Minibinder design against a Runella IPExxxVDY family protein

The target is a Runella protein of the IPExxxVDY family, or possibly one domain of it: MEKLTILKNRYGDFCDSIIECLSYKLHYNNRIIEMTTLTRNIEFTDKNVYEIVKFRFTKIKEFKFYEEKGSVNYVVVLGGNFLKIENTYIFDFIPWGENLTTLGDIRKSDFYIICEEFDFEFKQYFDV

The starting binder has 68 residues: SGFLNDPSVSYREKARVIRREFADLYIRVKAEFQARLAAAGGSPSPESDDAFRLELEKAHPAMLDEYR

This is the structural model for those sequences.
């Protein structure tokens, strides 16, 4: 199953997420963005289970994270907009509207990543 | 019923308000949890992170009443 589909099945559109860590680094001529979120696992319908999700974005084409005084752009609410167009992934964490699909609209966001590759891993807390 | 269902309020404005509310809740719950952890002589750990996530889970519904 495609990796973006797996992500969406488990976390939906990332509604009610906290970005706890965001790092940008150069590694062997590659730009790498690593991100850690605290995100609800939407597969649980009877409680709000939060998981730690660790992202690694590579082959970065564009990246924007802009925070002006008084904004709290480390929180995703009302959902992100995550797309795959051909060989490119778009992760728009603060979309300016619903179901936006053009680069012009996506670039209005204060927080987005456009990349050719990504991976994620997660840690589920014990609840037995 | 409320602010989130008001059609005169733009999507961006709704998002900005909710983002502030959720951020304030998160900050408050985390600060209170960290203070209790420190008072008990503990320090951040994977186990305390799991406990914090449970506290946030319990607090979440109260913040989003008008969103739900």
């Amino acid at each position: 199953m495609e990796k973006l589909t797996i992500l969406k099945n488990r976390y939906g559109d990332f509604c009610d997420s906290i970005i706890e860590c965001l790092s940008y680094k150069l590694h062997y001529n590659n730009r790498i963005i690593e991100m850690t979120t605290l995100t609800r696992n939407i597969e649980f319908t009877d409680k709000n289970v939060y998981e730690i999700v660790k992202f690694r974005f590579t082959k970065i084409k564009e990246f924007k994270f802009y925070e002006e005084k008084g904004s709290v752009n480390y929180v995703v609410v009302l959902g992100g907009n995550f797309l795959k167009i051909e060989n490119t992934y778009i992760f728009d964490f603060i979309p300016w509207g619903e179901n936006l699909t053009t680069l012009g609209d996506i670039r209005k966001s204060d927080f987005y990543i456009i990349c050719e590759e990504f991976d994620f891993e997660f840690k589920q807390y014990f609840d037995v | 019923s409320g602010f989130l269902n008001d059609p005169s309020v733009s999507y961006r404005e709704k998002a900005r308000v909710i983002r502030r509310e959720f951020a304030d809740l998160y900050i408050r719950v985390k600060a209170e949890f960290q203070a209790r952890l420190a008072a008990a002589g503990g320090s951040p750990s994977p186990e305390s992170d799991d406990a914090f996530r449970l506290e946030l889970e319990k607090a979440h519904p109260a913040m989003l009443d008008e969103y739900r």

The site spans a set of strands and their neighbouring loops. Binder helix 1 lies along the target's loops, from G70 to L78 and around W96, and reaches strand residues D16 and I18. Binder helix 2 faces the target's L38, N48, Y50, I52 and Y125. All structures here are computed, and every effect on binding is a judgement drawn from a modelled interface, with nothing measured. Each variant is built on the best design so far, called the incumbent, and compared with it.

Variant 1. Assuming the binder acquires P61R, the complex is predicted to be less stable. The proline, in helix 2, only grazes the target's N48, and the arginine variant cannot be placed reliably on the target. So faint a contact does not explain the loss; the proline may matter more to the binder's own shape. The starting design remains the incumbent.

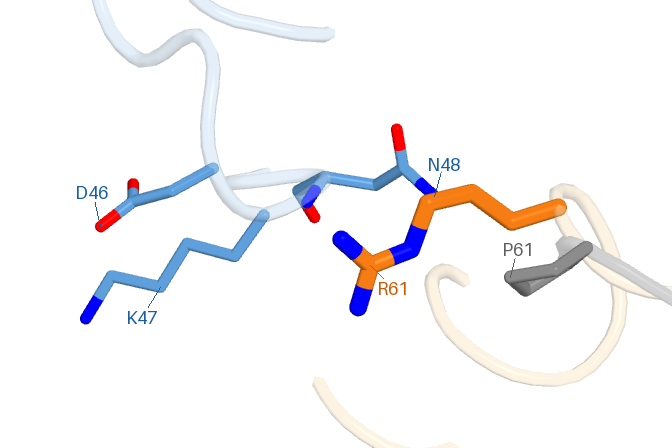
P61R near the target's D46, K47 and N48, with the variant laid onto the earlier pose and, as in all close-ups, the old side chain gray, the new one orange and target residues blue. These views use one predicted model apiece and draw its polar contacts as dashes; the text counts only contacts that most of the models share.

Variant 2. The binder is modified by R19L, and its predicted affinity falls. In helix 1, R19 lies against the target's V72, V75 and V77 and hydrogen-bonds to the V72 backbone. Leucine might seem a good match for valines, but no dependable pose emerges. The position probably needs arginine's reach and polar tip as well as its hydrocarbon stem, and R19 stays.

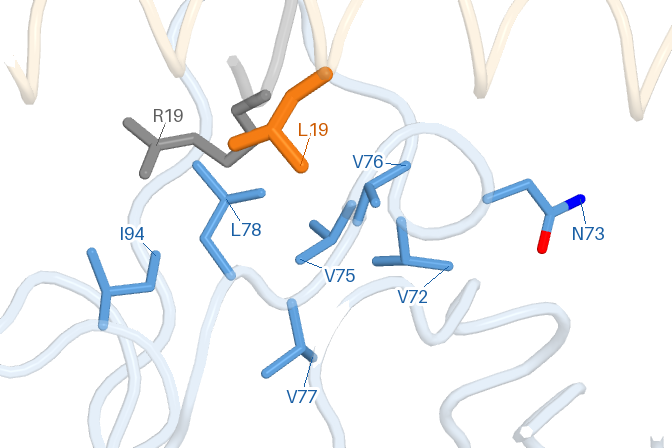
R19L with the target's V72, N73, V75, V76, V77, L78 and I94.

Variant 3. For predicted binding, L56V is harmful. The leucine, in helix 2, makes only marginal contact with the target's L38, yet with valine the binding mode becomes uncertain. Valine is shorter and less comfortable in a helix, so the cost may lie within the binder. The replacement is dropped.

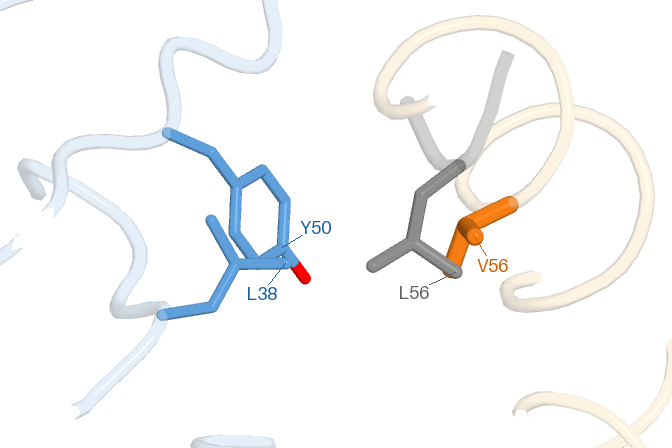
L56V beside the target's L38 and Y50.

Variant 4. With A15Q, binding is expected to increase relative to the incumbent. Both side chains rest on the target's L78 from helix 1, so the change shows elsewhere. Binder R12 gains a salt bridge to the target's D110, while binder Y11 and R19 lose their hydrogen bonds to the target backbone. The longer glutamine may settle the helix a little differently against the loops. This variant becomes the incumbent.

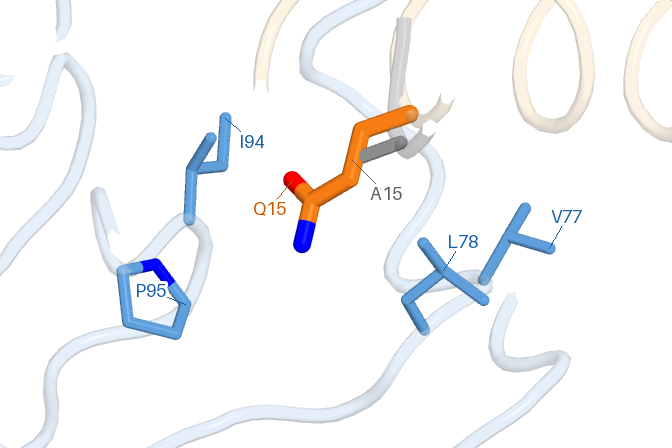
A15Q among the target's V77, L78, I94 and P95.

Variant 5. Assuming the binder takes on Y11F/R19E/F22L, the modelled complex is far less stable. All three sit in helix 1. In the incumbent, Y11 covers the target's L78 and W96 to E98, R19 meets its V72, V75, V77 and I94, and F22 meets its D16, I18, V75 and V77. The variant has no trustworthy pose. Reversing the charge at 19 is a plausible cause given variant 2, but the replacements cannot be separated, and none is kept.

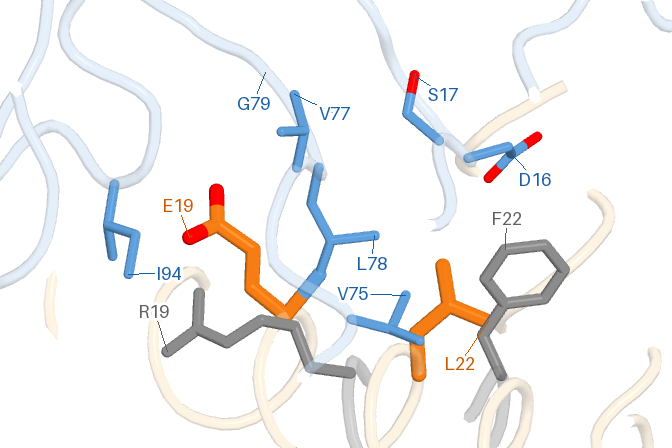
F22L and R19E with the target's D16, S17, V75, V77, L78, G79 and I94.

Variant 6. Helix 2 is modified by E55V/E57L/K58R, and predicted affinity rises sharply. E57 touches the target's N48 and hydrogen-bonds to its Y125, whereas L57 settles against its L38, Y50 and V128, a nonpolar patch well suited to leucine. Position 55 has no lasting target contact in either form, and R58 only brushes the target's D127 and V128.

The pose also shifts. Binder K14 now meets the target's L78, R19 pairs with its D110, and R20 leans on its S71 after losing a hydrogen bond to the G70 backbone. Binder Q15 and I18 leave the target's L78. The contacts point to L57 as the likeliest contributor, although it is not tested alone. All three replacements pass into the new incumbent.

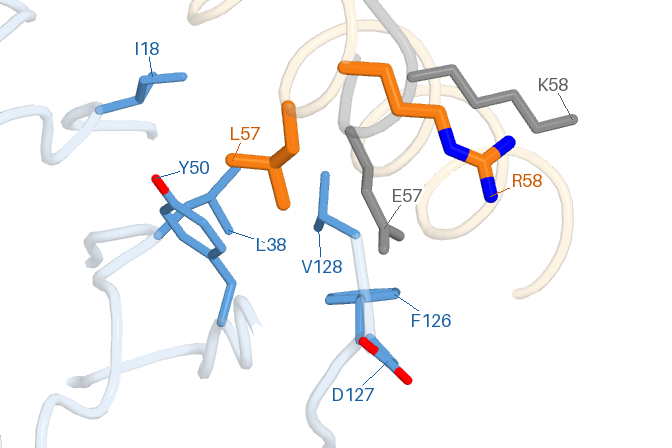
E57L and K58R with the target's I18, L38, Y50, F126, D127 and V128, the old binder laid onto the new pose.

Variant 7. For predicted binding, R16N/Y26L/D50G is very harmful. In helix 1, position 16 stays at the fringe of the target's E68, and position 26 still meets its Y74. In helix 2, glycine gives up the contact D50 makes with the target's F126. Binder R53 also loses the target's I52, while R19 picks up its N73. Glycine may loosen helix 2, though the other replacements could share the blame. The incumbent stands.

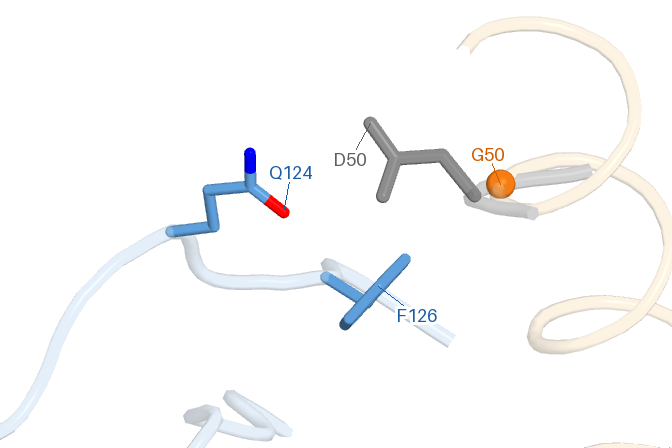
D50G beside the target's Q124 and F126.

Variant 8. Once Y26S is introduced, binding is expected to decrease. Binder Y26 lies against the target's Y74, and serine offers it a hydrogen bond instead. That bond apparently fails to make up for the broad surface of an aromatic ring, so Y26 is retained.

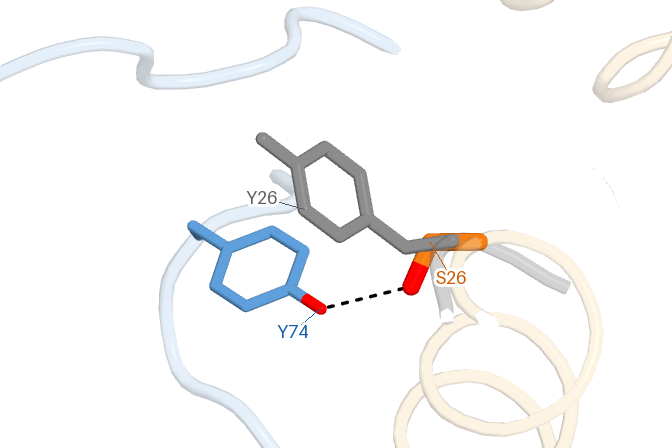
Y26S next to the target's Y74.

Variant 9. Assuming the binder acquires K14A, the complex is predicted to be much less stable. Lysine's long stem rests on the target's L78, which alanine hardly reaches. Binder Q15 moves onto that leucine, and binder R19 and F22 form new hydrogen bonds involving backbone atoms near the target's Y74 and V75. However, R19 loses its links to the target's N73 and D110, and F22 leaves the target's I18. K14 seems to help hold helix 1 in register, and it stays.

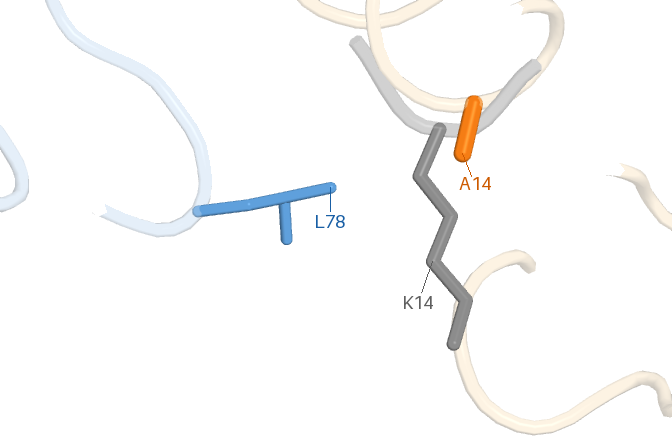
K14A next to the target's L78.

Variant 10. The binder is modified by R12N/R20M/L56K, and its computed affinity falls steeply. In the incumbent, R12 forms salt bridges with the target's E68 and D110 and lies on its W96. Binder R20 touches the target's S71, and L56 its I18. The variant yields no reliable complex. Removing a positive charge from an acidic patch and adding one beside an isoleucine are both plausible costs, and the set is rejected.

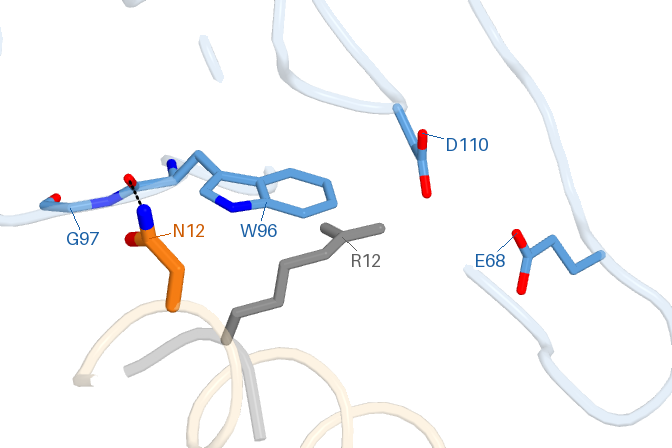
R12N with the target's E68, W96, G97 and D110.

Variant 11. For modelled binding, D50L/R53F/L54P is strongly detrimental. In the incumbent, these helix 2 residues all touch the target's F126, and R53 also lies on its L38 and I52 and pairs with its E20. In the variant's shifted pose, L50 meets the target's L38 and I52, F53 its I18, L38 and Y50, and P54 its Y125. Binder K14 loses the target's L78, and R19 its D110. The new nonpolar contacts apparently do not offset the lost salt bridges and a proline that probably distorts the helix. The incumbent is unchanged.

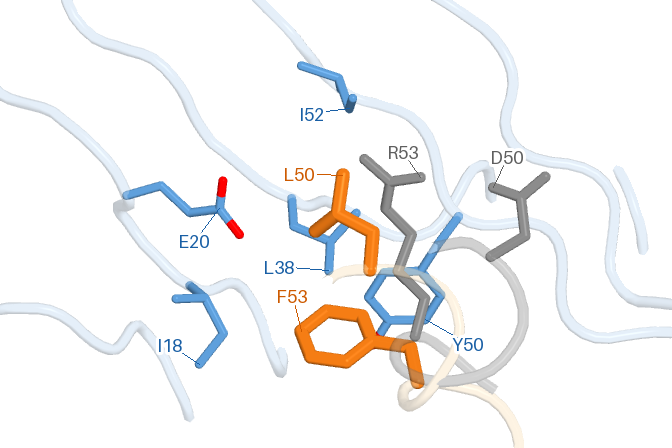
R53F and D50L with the target's I18, E20, L38, Y50 and I52, the old binder laid onto the new pose.

Variant 12. With Y11R, binding is expected to increase. The tyrosine hydrogen-bonds to the target's L78 backbone and covers L78 and the stretch from P95 to E98. Arginine keeps that bond and most of the packing, adds hydrogen bonds to the backbone of the target's G79 and P95, and forms a salt bridge with its E98. A long, positive hydrogen-bond donor appears well matched to loop carbonyls flanked by an acid. R11 joins the incumbent.

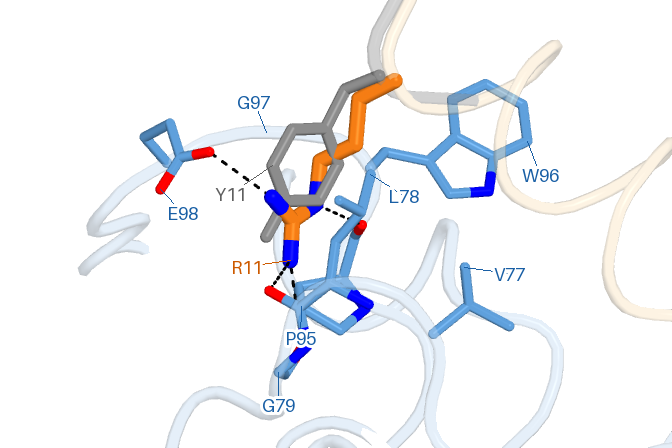
Y11R among the target's V77, L78, G79, P95, W96, G97 and E98.

Variant 13. Assuming the binder acquires R58K, the complex is predicted to be about as stable as before. Arginine skims the target's D127 and V128, and lysine rests on V128. Either seems adequate at this edge, which suggests that K58R contributes little to variant 6. The incumbent keeps R58.

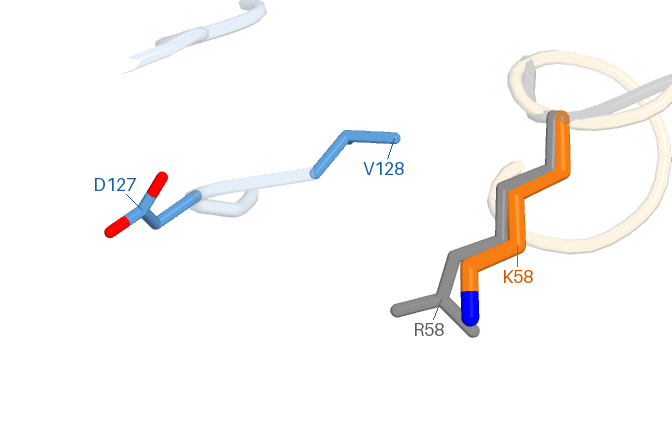
R58K beside the target's D127 and V128.

Variant 14. The binder is modified by R11D, and its predicted affinity declines. Of the arginine's contacts, aspartate keeps only the packing against the target's L78, giving up the backbone hydrogen bonds and the salt bridge to its E98. Binder R19 also trades a hydrogen bond to the target's S71 for contact with its V72. Short, negative and unable to donate hydrogen bonds, aspartate lacks what seems to make arginine fit here. R11 stays.

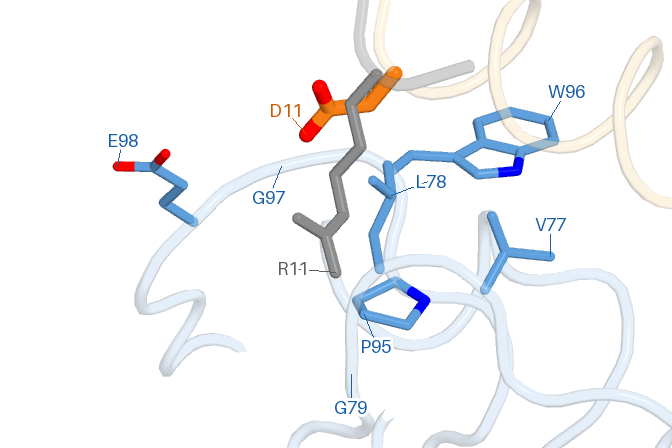
R11D among the target's V77, L78, G79, P95, W96, G97 and E98.

Variant 15. For predicted binding, L4P is highly damaging. L4, in the loop before helix 1, has only a glancing contact with the target's L78. Proline loses it, while binder R58 gains contact with the target's V128. These small changes do not account for so large a drop, which may reflect a disturbed binder loop. The replacement is discarded.

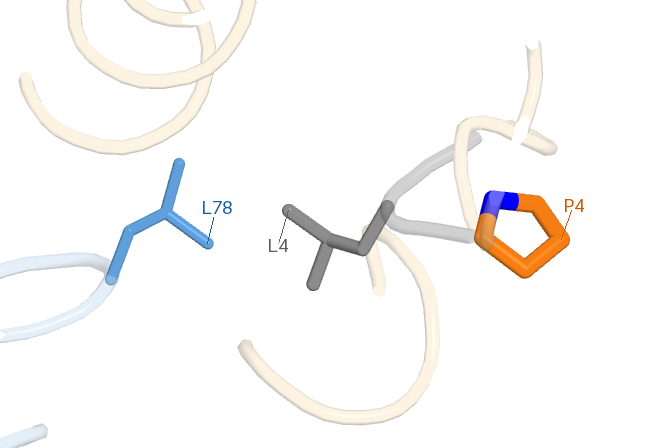
L4P near the target's L78.

Variant 16. Once R20A is introduced, binding is expected to stay roughly level with the incumbent. The arginine leans on the target's S71, whereas alanine just grazes its G70, and binder D50 loses a hydrogen bond to the target's Q124. Neither lost contact appears essential, but with no clear gain R20 is kept.

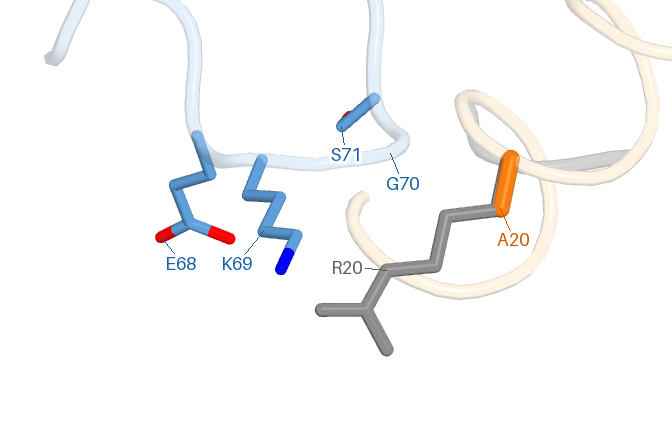
R20A along the target's E68, K69, G70 and S71.

Variant 17. Assuming the binder takes on R12H/D50E/L56M, the modelled complex is less stable. H12 still touches the target's W96 but lacks the salt bridges to its E68 and D110. E50 exchanges the target's Q124 and F126 for a faint contact with its Y125, and M56 meets the target's Y74 in place of its I18. Binder R19 and L64 also lose the target's S71 and D16, respectively. The missing charge at 12 is a reasonable suspect, though it is not isolated. None of the three is carried forward.

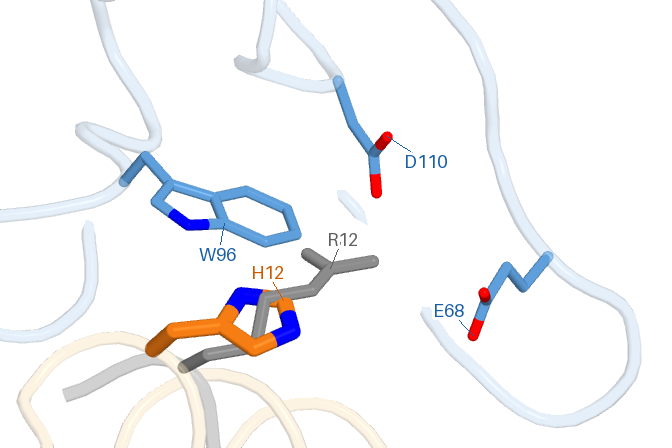
R12H with the target's E68, W96 and D110.

The best design overall is variant 12, which carries Y11R/A15Q/E55V/E57L/K58R. Its interface is modelled with confidence, and it is predicted to bind far better than the starting design: SGFLNDPSVSRREKQRVIRREFADLYIRVKAEFQARLAAAGGSPSPESDDAFRLVLLRAHPAMLDEYR

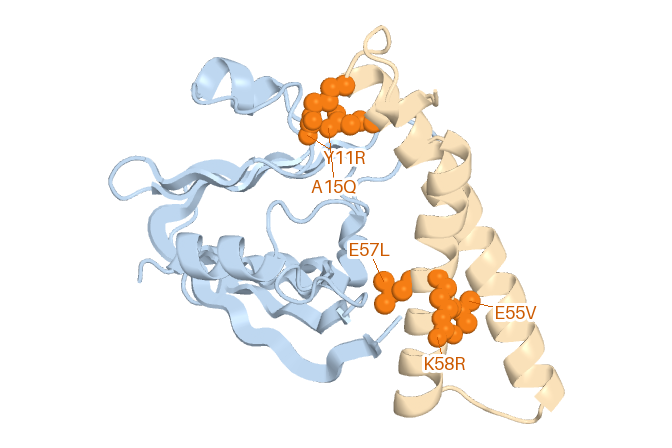
The whole final complex, with the target pale blue, the binder pale orange and the side chains that differ from the start as orange spheres.

On helix 1, the predictions favor long, positive side chains facing the target's acidic loops. Binder R11 engages the target's E98 and nearby backbone, R12 its E68 and D110, and R19 its D110 and the S71 to N73 stretch. Binder K14 covers the target's L78, and Q15 fits against its V77 and I94 while hydrogen-bonding to the P95 backbone. Further along, the aromatic binder residues F22 and Y26 lie against the target's Y74.

On helix 2, the favored arrangement is largely nonpolar. Binder L57 sits against the target's L38, Y50, F126 and V128, with L54 on its F126 and L56 on its I18. Binder R53 combines packing with a salt bridge to the target's E20. Binder position 20 tolerates alanine, and position 58 accepts lysine or arginine.

The predictions argue against an acid at binder position 11, leucine at 19, and small side chains at 14 and 26. They also disfavor L4P, L56V and P61R, although each original residue has little target contact when replaced. Glycine or proline within helix 2 at 50 and 54, and removal of the charge at 12, are best treated with caution, since they are tested only alongside other replacements.